# Recognizing a strand-and-loop surface on a family 32 glycosyl hydrolase

The binder covers a patch of β-strands rich in aromatic and aliphatic side chains, bordered by loops that offer charged groups and exposed backbone. The patch belongs to a bacterial protein containing a glycosyl hydrolase family 32 N-terminal domain.

Target sequence: MLLADDGPLLGASPQDPISLSYPWVVSTRDGFIIWYGSTVAWDAGNGEMLHVFNRATSSDGMVWAREGQAVTHSLGDAQAFSRPTVLRRDSGEWDMWFSYRAAPGRSYRIGHAASRDGCDWTLDLVGAVIDVFETGWDSQMTCYPFVFDHDGKRYMLYNGNGYGRTGFGLAVLDG

Starting binder, a 73-residue minibinder: MSRRRIRRFKILQIDNSGLSALLNIEEIEVLEVIERGDRFVAILEVRTTDGEVDRKHIVFPDINLDTLDERIQ

Modelled complex:
């Protein structure tokens, strides 16, 4: 169940059979787009959950058309997706940053995906923005990205080790 | 893909004696970022190990942005 300030935004359905979480909403000329986490399975067969990003649209913010999985996953390499941050470029193309785990025993990392139309997304998991560093507060985990543009620069707020227990930080992406 | 210089800055340090009122932080989540002129303000929700949830604000750029530097990824 996805929750807004005043109650559930989306409930269970055949497309979202278990759990919905972490909505990101964008206003458009024609209404709204939402990307959200959807639990497909608590164990994808490899000991890690399969949590994907699904997409829905609405003209009025009240009635939503569910459009299925937005970002392709890869068992063992990119699953357990959560907490998307989505921005549109001036070109009309789209970027998404998110948290993901690859396989059991791996900590969260930050991933990136790009899309020309907001519907079909291409993953970029190798050095897209921030990887863990050899030492320090974000040496074991990077997660919970929140990306925004300000004064011509692109920023990311994110958690380090232990979901922010050892540190919480800001990155400048030059872009 | 062109390489980019990425600079990262630690803002909040957990378990640093005398530096944070939130020594028992379990999880931090950004709720919102608000522009205020030439600054921005991050609104955070902080969960503590005893289950309490606090709301915090960080005003930029009064954070020391020169404390850390990152290599190009």
């Amino acid at each position: 169940m996805l929750l807004a300030d005043d109650g559930p935004l989306l409930g269970a359905s055949p497309q979202d059979p278990i759990s919905l979480s972490y909505p990101w909403v964008v206003s458009t000329r024609d209404g709204f787009i939402i990307w959200y986490g959807s639990t497909v399975a608590w164990d994808a067969g490899n000991g890690e959950m399969l949590h994907v990003f699904n997409r829905a649209t609405s003209s009025d913010g009240m009635v939503w058309a569910r459009e299925g999985q937005a970002v392709t996953h890869s068992l063992g390499d990119a699953q357990a997706f959560s907490r998307p941050t989505v921005l549109r470029r001036d070109s009309g193309e789209w970027d998404m940053w998110f948290s993901y785990r690859a396989a059991p025993g791996r900590s969260y990392r930050i991933g990136h995906a790009a899309s020309r139309d907001g519907c079909d997304w291409t993953l970029d998991l190798v050095g897209a923005v921030i990887d863990v560093f050899e030492t320090g507060w974000d040496s074991q985990m990077t997660c919970y990205p929140f990306v925004f543009d300000h004064d011509g620069k692109r920023y990311m707020l994110y958690n380090g080790n232990g979901y922010g227990r050892t540190g919480f930080g800001l990155a400048v992406l030059d872009g | 893909m062109s390489r980019r210089r990425i600079r990262r800055f630690k803002i909040l340090q957990i378990d640093n004696s005398g530096l944070s009122a939130l020594l028992n932080i379990e999880e931090i989540e950004v709720l919102e970022v608000i522009e205020r002129g030439d600054r921005f303000v991050a609104i955070l929700e902080v969960r503590t190990t005893d289950g309490e949830v606090d709301r915090k604000h960080i005003v930029f750029p009064d954070i020391n942005l020169d404390t850390l530097d990152e290599r190009i990824q």

All structures and outcomes here are computed, and none has been tested experimentally. Each candidate carries substitutions in the binder and is compared with the baseline, the best design up to that point.

## R7F

Binder Arg7, on the first strand, has no stable contact with the target. With phenylalanine there, the candidate ranks worse. Phe7 lies against target Leu173, but the binder shifts and its Gln73 loses a hydrogen bond to the backbone of target Asp131. The new contact may not repay that displacement.

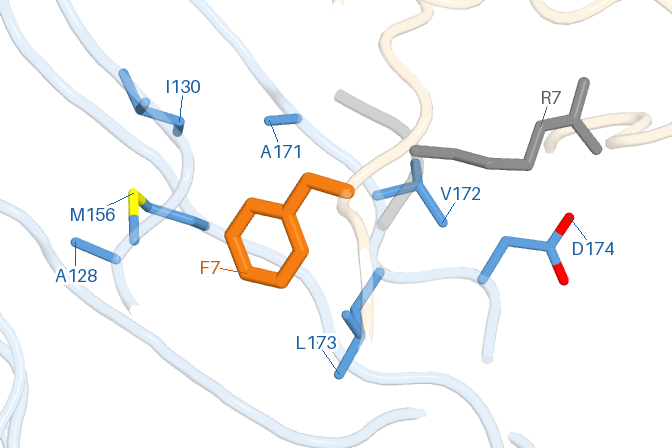
R7F near target Ile130, Val172 and Leu173, with the old side chain gray, the new one orange and target residues blue. Each close-up shows one of several predicted models, with close polar atoms joined by dashes; the text follows the consensus of the predictions, so the two can differ.

## D38Y and L44A

The backbone of binder loop residue Asp38 hydrogen-bonds to target His150, while Leu44, on the third strand, rests on target Phe168. Replacing both brings a large predicted loss, and the binder cannot be placed reliably. Alanine may leave a hydrophobic gap, or tyrosine may disturb the loop; the pair does not separate these effects.

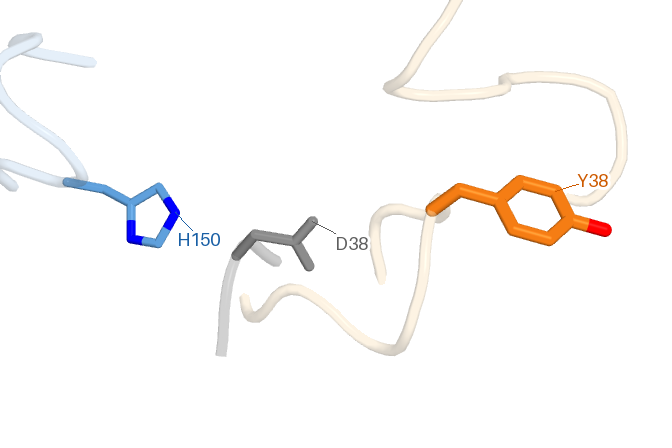
D38Y beside target His150.

## E70K and Q73E

On the binder's fifth strand, Glu70 makes no lasting target contact, and terminal Gln73 lies against target Asp131 and hydrogen-bonds to its backbone. The double substitution is computed to be unfavorable. Neither new residue engages the target, and the binder's Asp38 loses its bond to His150. Repulsion between Glu73 and Asp131 could contribute.

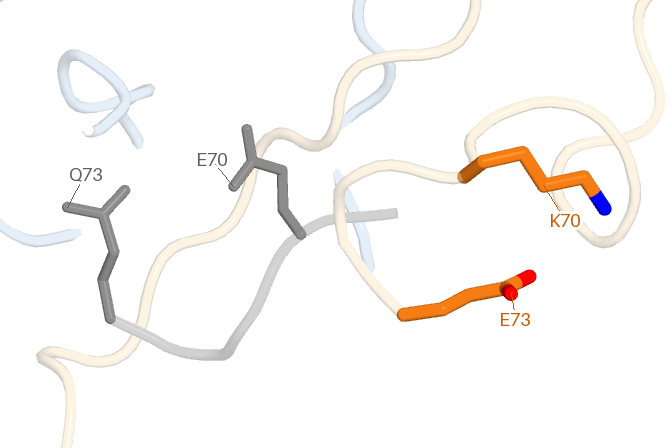
Q73E and E70K, with no target residue near enough to draw.

## E27I and T49N

Glu27, on the binder's second strand, forms a salt bridge with target Arg83, hydrogen-bonds to Tyr144, and lies against that ring and Tyr163. Binder loop residue Thr49 only grazes target Arg165. This candidate ranks much lower. Asn49 has no stable partner, while Ile27 takes over the contacts that binder Ile28 made with target Asn159 and Phe168. The strand appears to slip out of register, perhaps because its charged anchor is gone.

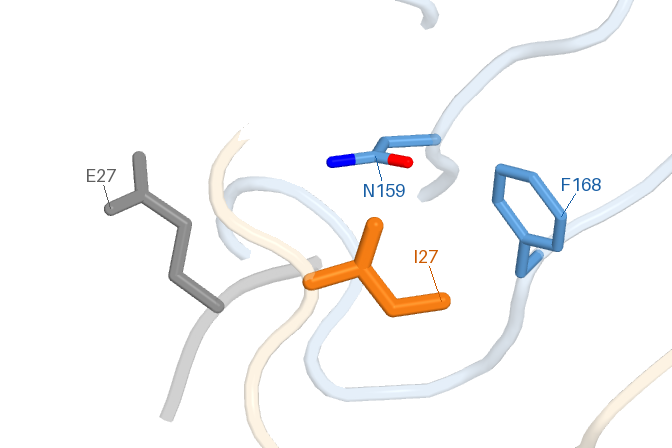
E27I with target Asn159 and Phe168.

## E35K and R39S

Binder Glu35, on the second strand, touches and hydrogen-bonds to target His150, which Arg39, on the third, just brushes. Together the substitutions give a predicted gain and enter the baseline. Lys35 stays against His150 and bonds to the backbone of target Asp149, while the backbones of binder Ser39 and Gly37 bond to His150. The turn seems to fit this polar edge more closely, though neither substitution can be credited alone.

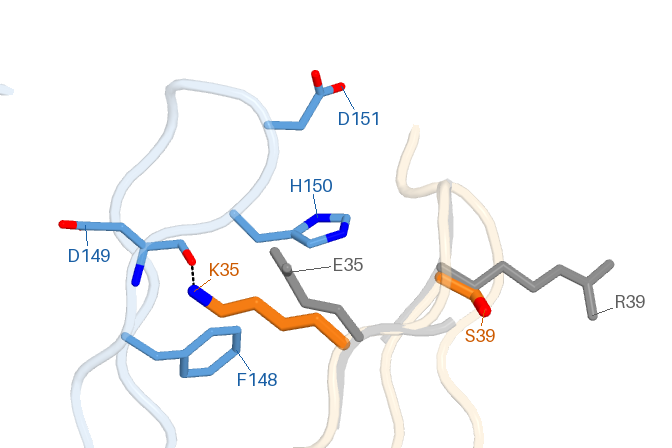
E35K and R39S near target Asp149 and His150.

## N16K and Q73N

Binder loop residue Asn16 has no regular partner. Gln73 now hydrogen-bonds to the backbones of target Asp131 and Val132 and rests against Asp131 and Phe133. The pair is predicted to impair binding. Lys16 finds no partner, Asn73 only touches Asp131, and the binder's first strand loses contacts with target Phe133 and Trp137. The hold on this target loop apparently loosens.

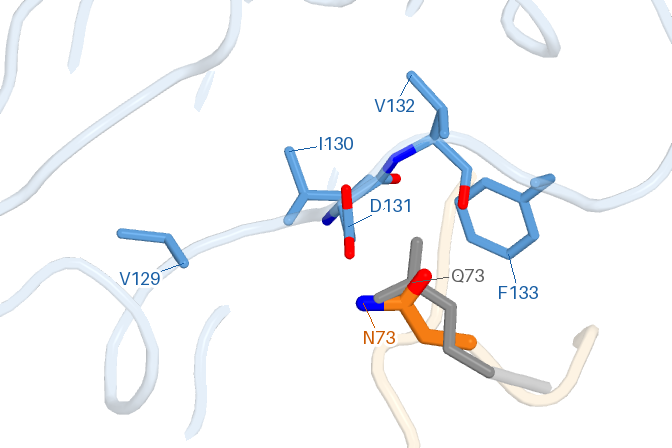
Q73N beside target Asp131, Val132 and Phe133.

## D15P and L68F

Asp15, on the binder's first strand, has no stable target contact, and loop residue Leu68 scarcely reaches target Val172. The candidate ranks higher, and both substitutions are carried forward. Phe68 covers target Leu170 and Val172. Pro15 stays out of contact, but nearby binder residues Ile11, Gln13 and Leu19 gain contacts with target Tyr158, Thr166 and Phe168, respectively. The ring may bury more nonpolar surface, and proline may stiffen the backbone; their shares are unknown.

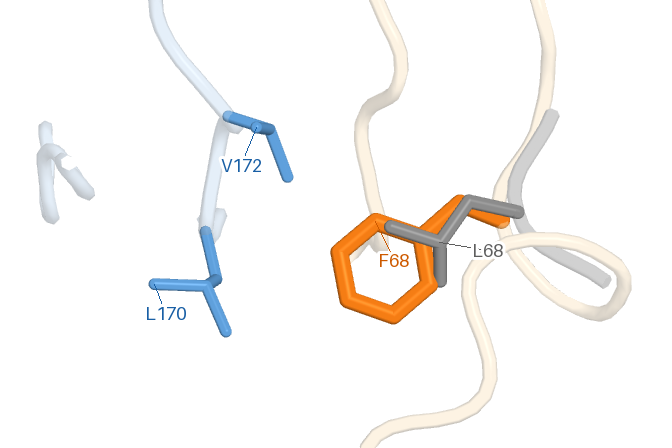
L68F with target Leu170 and Val172.

## Q73N

Asparagine now replaces binder Gln73 on its own, shortening the side chain that meets target Asp131, Val132 and Phe133. The change is computed to be unfavorable. Asn73 keeps the same hydrogen bonds and packing partners, so the contacts do not explain the result.

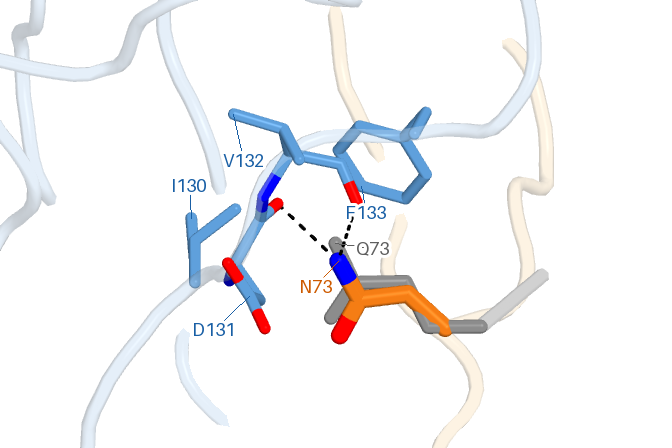
Q73N near target Ile130 through Phe133.

## V30M

Val30, on the binder's second strand, sits against target Phe146, Leu157 and Phe168. Methionine is predicted to improve binding and joins the baseline. It keeps those partners and also reaches target Tyr158, while binder Ile28 and Glu29 gain packing on target Gly167 and Tyr144. A longer, flexible nonpolar side chain probably fills this site more completely.

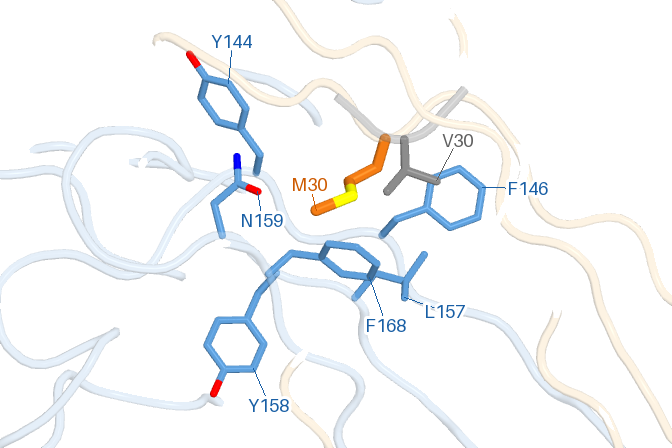
V30M among target Phe146, Leu157, Tyr158 and Phe168.

## Q13L and I72V

Gln13, on the binder's first strand, lies against target Trp137 and hydrogen-bonds to the Thr166 backbone. Ile72, on the fifth, skims target Phe133. The candidate ranks far worse and has no dependable binding arrangement. Leucine cannot make glutamine's side-chain hydrogen bonds, a plausible cause, although the smaller Val72 may also matter.

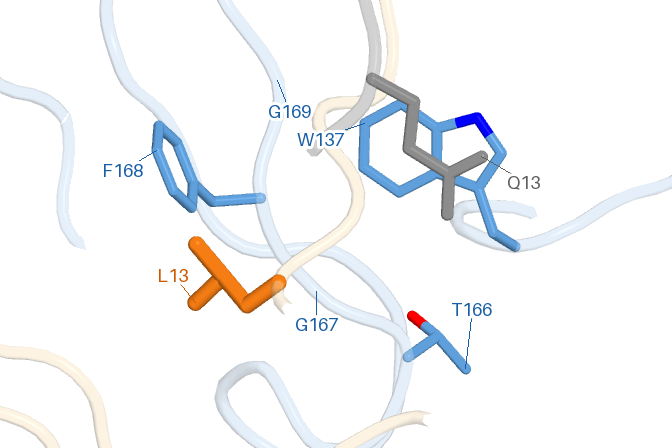
Q13L near target Trp137 and Thr166.

## R8M and E27D

Arg8, on the binder's first strand, has no lasting target contact, whereas Glu27 engages target Arg83, Tyr144 and Tyr163. A large predicted loss follows, with the binder's position left uncertain. Aspartate keeps the charge but may be too short to serve those partners. An effect of Met8 cannot be excluded.

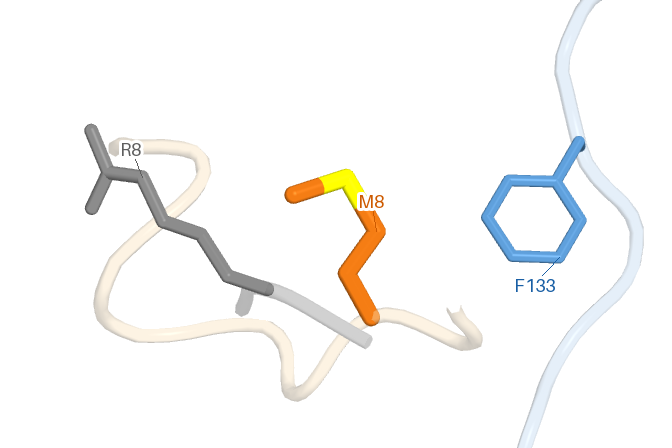
R8M near target Phe133.

## I28V

Binder Ile28 hydrogen-bonds through its backbone to target Asn159 and Tyr163 and nestles against Gly164, Gly167 and Phe168. Although valine is just one carbon smaller, the candidate ranks much lower. The backbone bonds survive, but packing on Gly167 and Phe168 disappears, and binder Ile58 and Phe60 also lose Phe168. The extra carbon seems to hold together a hydrophobic cluster around that ring.

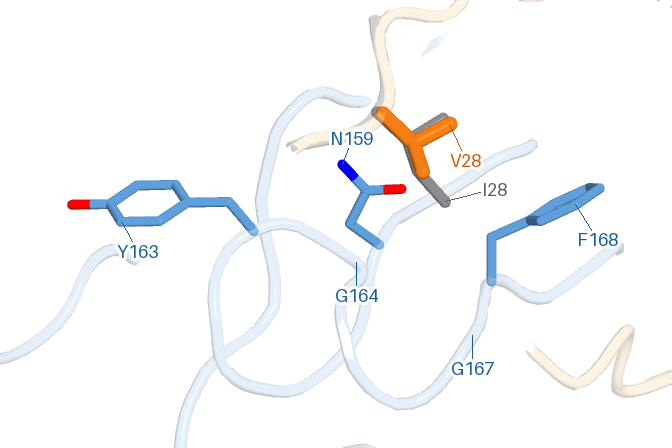
I28V with target Asn159, Tyr163, Gly164, Gly167 and Phe168.

## E26R and Q73R

Glu26, on the binder's second strand, lightly touches target Gly162 and Tyr163, and Gln73 holds the backbone of target Asp131 and Val132. Arginine at both positions is computed to be strongly unfavorable. Arg26 remains peripheral, and Arg73 merely rests on Asp131. Binder Arg7 also loses its bonds to the backbone of target Val126 and Val129, suggesting a wider disturbance along this loop.

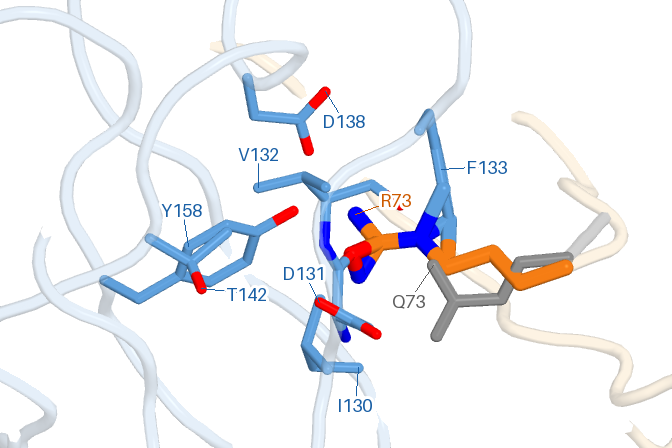
Q73R near target Asp131, Val132, Phe133 and Asp138.

## F9Y and Q73R

Here the Gln73 substitution accompanies one at Phe9, which projects from the binder's first strand onto target Ile130 and Phe133. The predicted loss is large. Tyr9 keeps both partners, and Arg73 forms a salt bridge with target Asp131 but lacks glutamine's bonds to the backbone. Charge pairing may be a poor replacement for those bonds, or the tyrosine hydroxyl may fit badly.

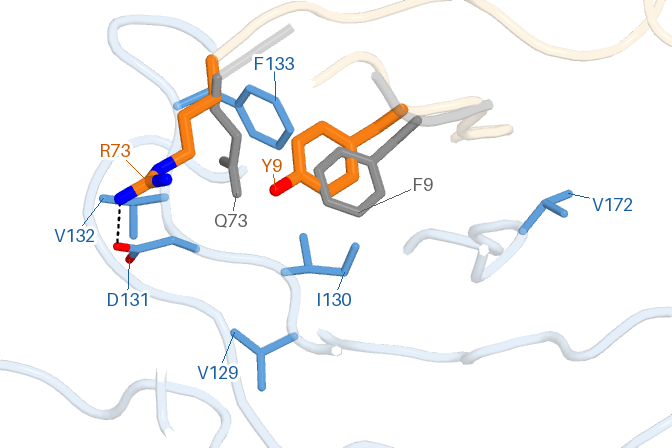
Q73R and F9Y around target Ile130, Asp131 and Phe133.

## F60K

Phe60, on the binder's fourth strand, covers target Phe168 and Leu170. Lysine is predicted to impair binding severely. It makes no stable target contact, and binder Asn16 and Ile25 lose their hold on target Arg165. Trading a ring for a charged chain probably opens the hydrophobic center of the interface.

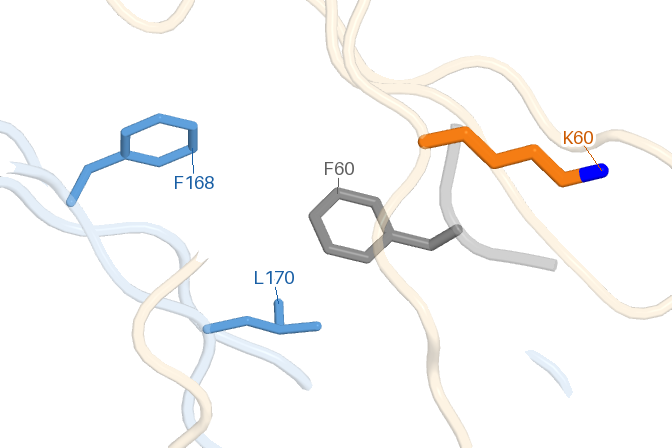
F60K with target Phe168 and Leu170.

## E29Q

Binder Glu29, on the second strand, forms a salt bridge with target Arg83 and touches Tyr144. With glutamine, the ranking is essentially unchanged, and the baseline keeps glutamate. Gln29 instead lies against target Tyr22 and hydrogen-bonds to it. This salt bridge appears replaceable, perhaps because binder Glu27 also pairs with Arg83.

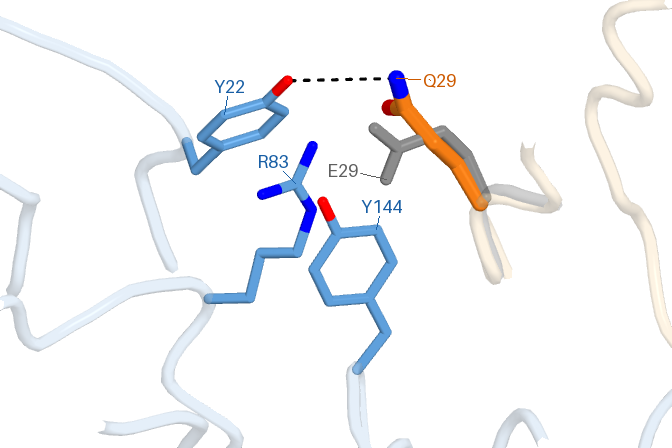
E29Q among target Tyr22, Arg83 and Tyr144.

## F9R and L12Y

On the binder's first strand, Phe9 contacts target Ile130 and Phe133, and Leu12 pairs backbone to backbone with target Leu170. This candidate ranks far lower. Tyr12 preserves the pairing, and Arg9 keeps the packing while bonding to the backbone of target Val129. However, binder Arg7, Gln13 and Asn16 lose bonds to the target backbone, so either substitution may unsettle the strand.

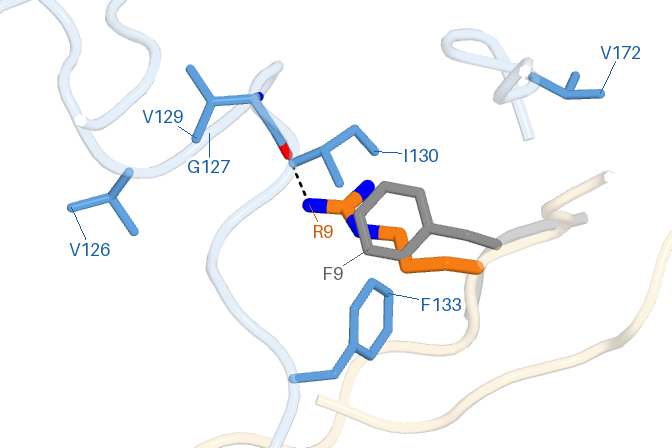
F9R near target Val129, Ile130 and Phe133.

## Q73I

Isoleucine replaces binder Gln73, the amide that bonds to the backbone of target Asp131 and Val132. The result is a predicted loss. Ile73 touches only Asp131, and binder Phe9 and Ile11 lose contact with target Phe133. A nonpolar side chain probably cannot secure this loop as glutamine does.

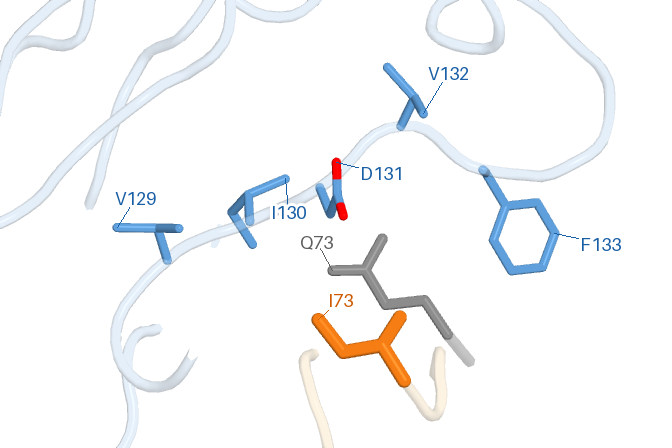
Q73I beside target Asp131, Val132 and Phe133.

## What the target asks of a binder

The best design combines D15P, V30M, E35K, R39S and L68F. It ranks far better than the start, and its interface is predicted with confidence.

Final binder: MSRRRIRRFKILQIPNSGLSALLNIEEIEMLEVIKRGDSFVAILEVRTTDGEVDRKHIVFPDINLDTFDERIQ

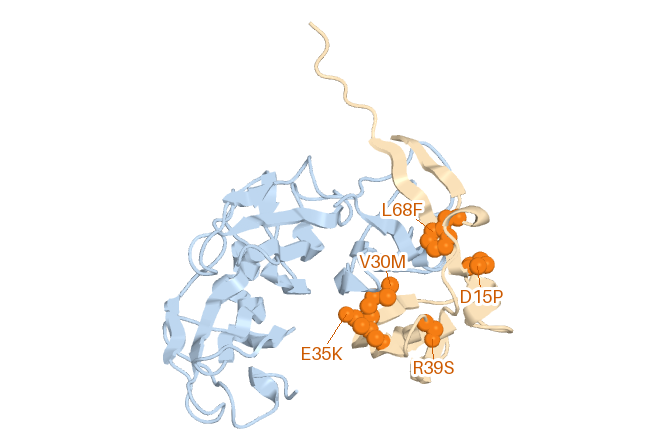
The final complex, with the target pale blue, the binder pale orange and side chains that differ from the start as orange spheres.

The predictions favor full hydrophobic coverage of target Phe146, Leu157, Phe168 and Leu170. Single substitutions support binder Ile28 over valine, Met30 over valine and Phe60 over lysine. Binder Leu44 and Phe68 extend this coverage, and Phe9 meets target Ile130 and Phe133, though these were changed only in pairs.

Around that center, the modelled binder pairs the backbones of its Lys10, Leu12 and Ile14 with target Val172, Leu170 and Phe168. At the rim, the predictions favor polar groups with suitable reach: binder Gln73 against the Asp131–Val132 backbone and, on evidence from pairs, Glu27 at target Arg83, Gln13 at target Thr166, and Lys35 with Ser39 beside target His150. Binder position 29 accepts either glutamate or glutamine.

The predictions weigh against shrinking or charging the binder side chains around target Phe168, and against replacing binder Gln73. They also caution against judging a substitution by one new contact, since an added salt bridge or packing partner can coincide with losses elsewhere.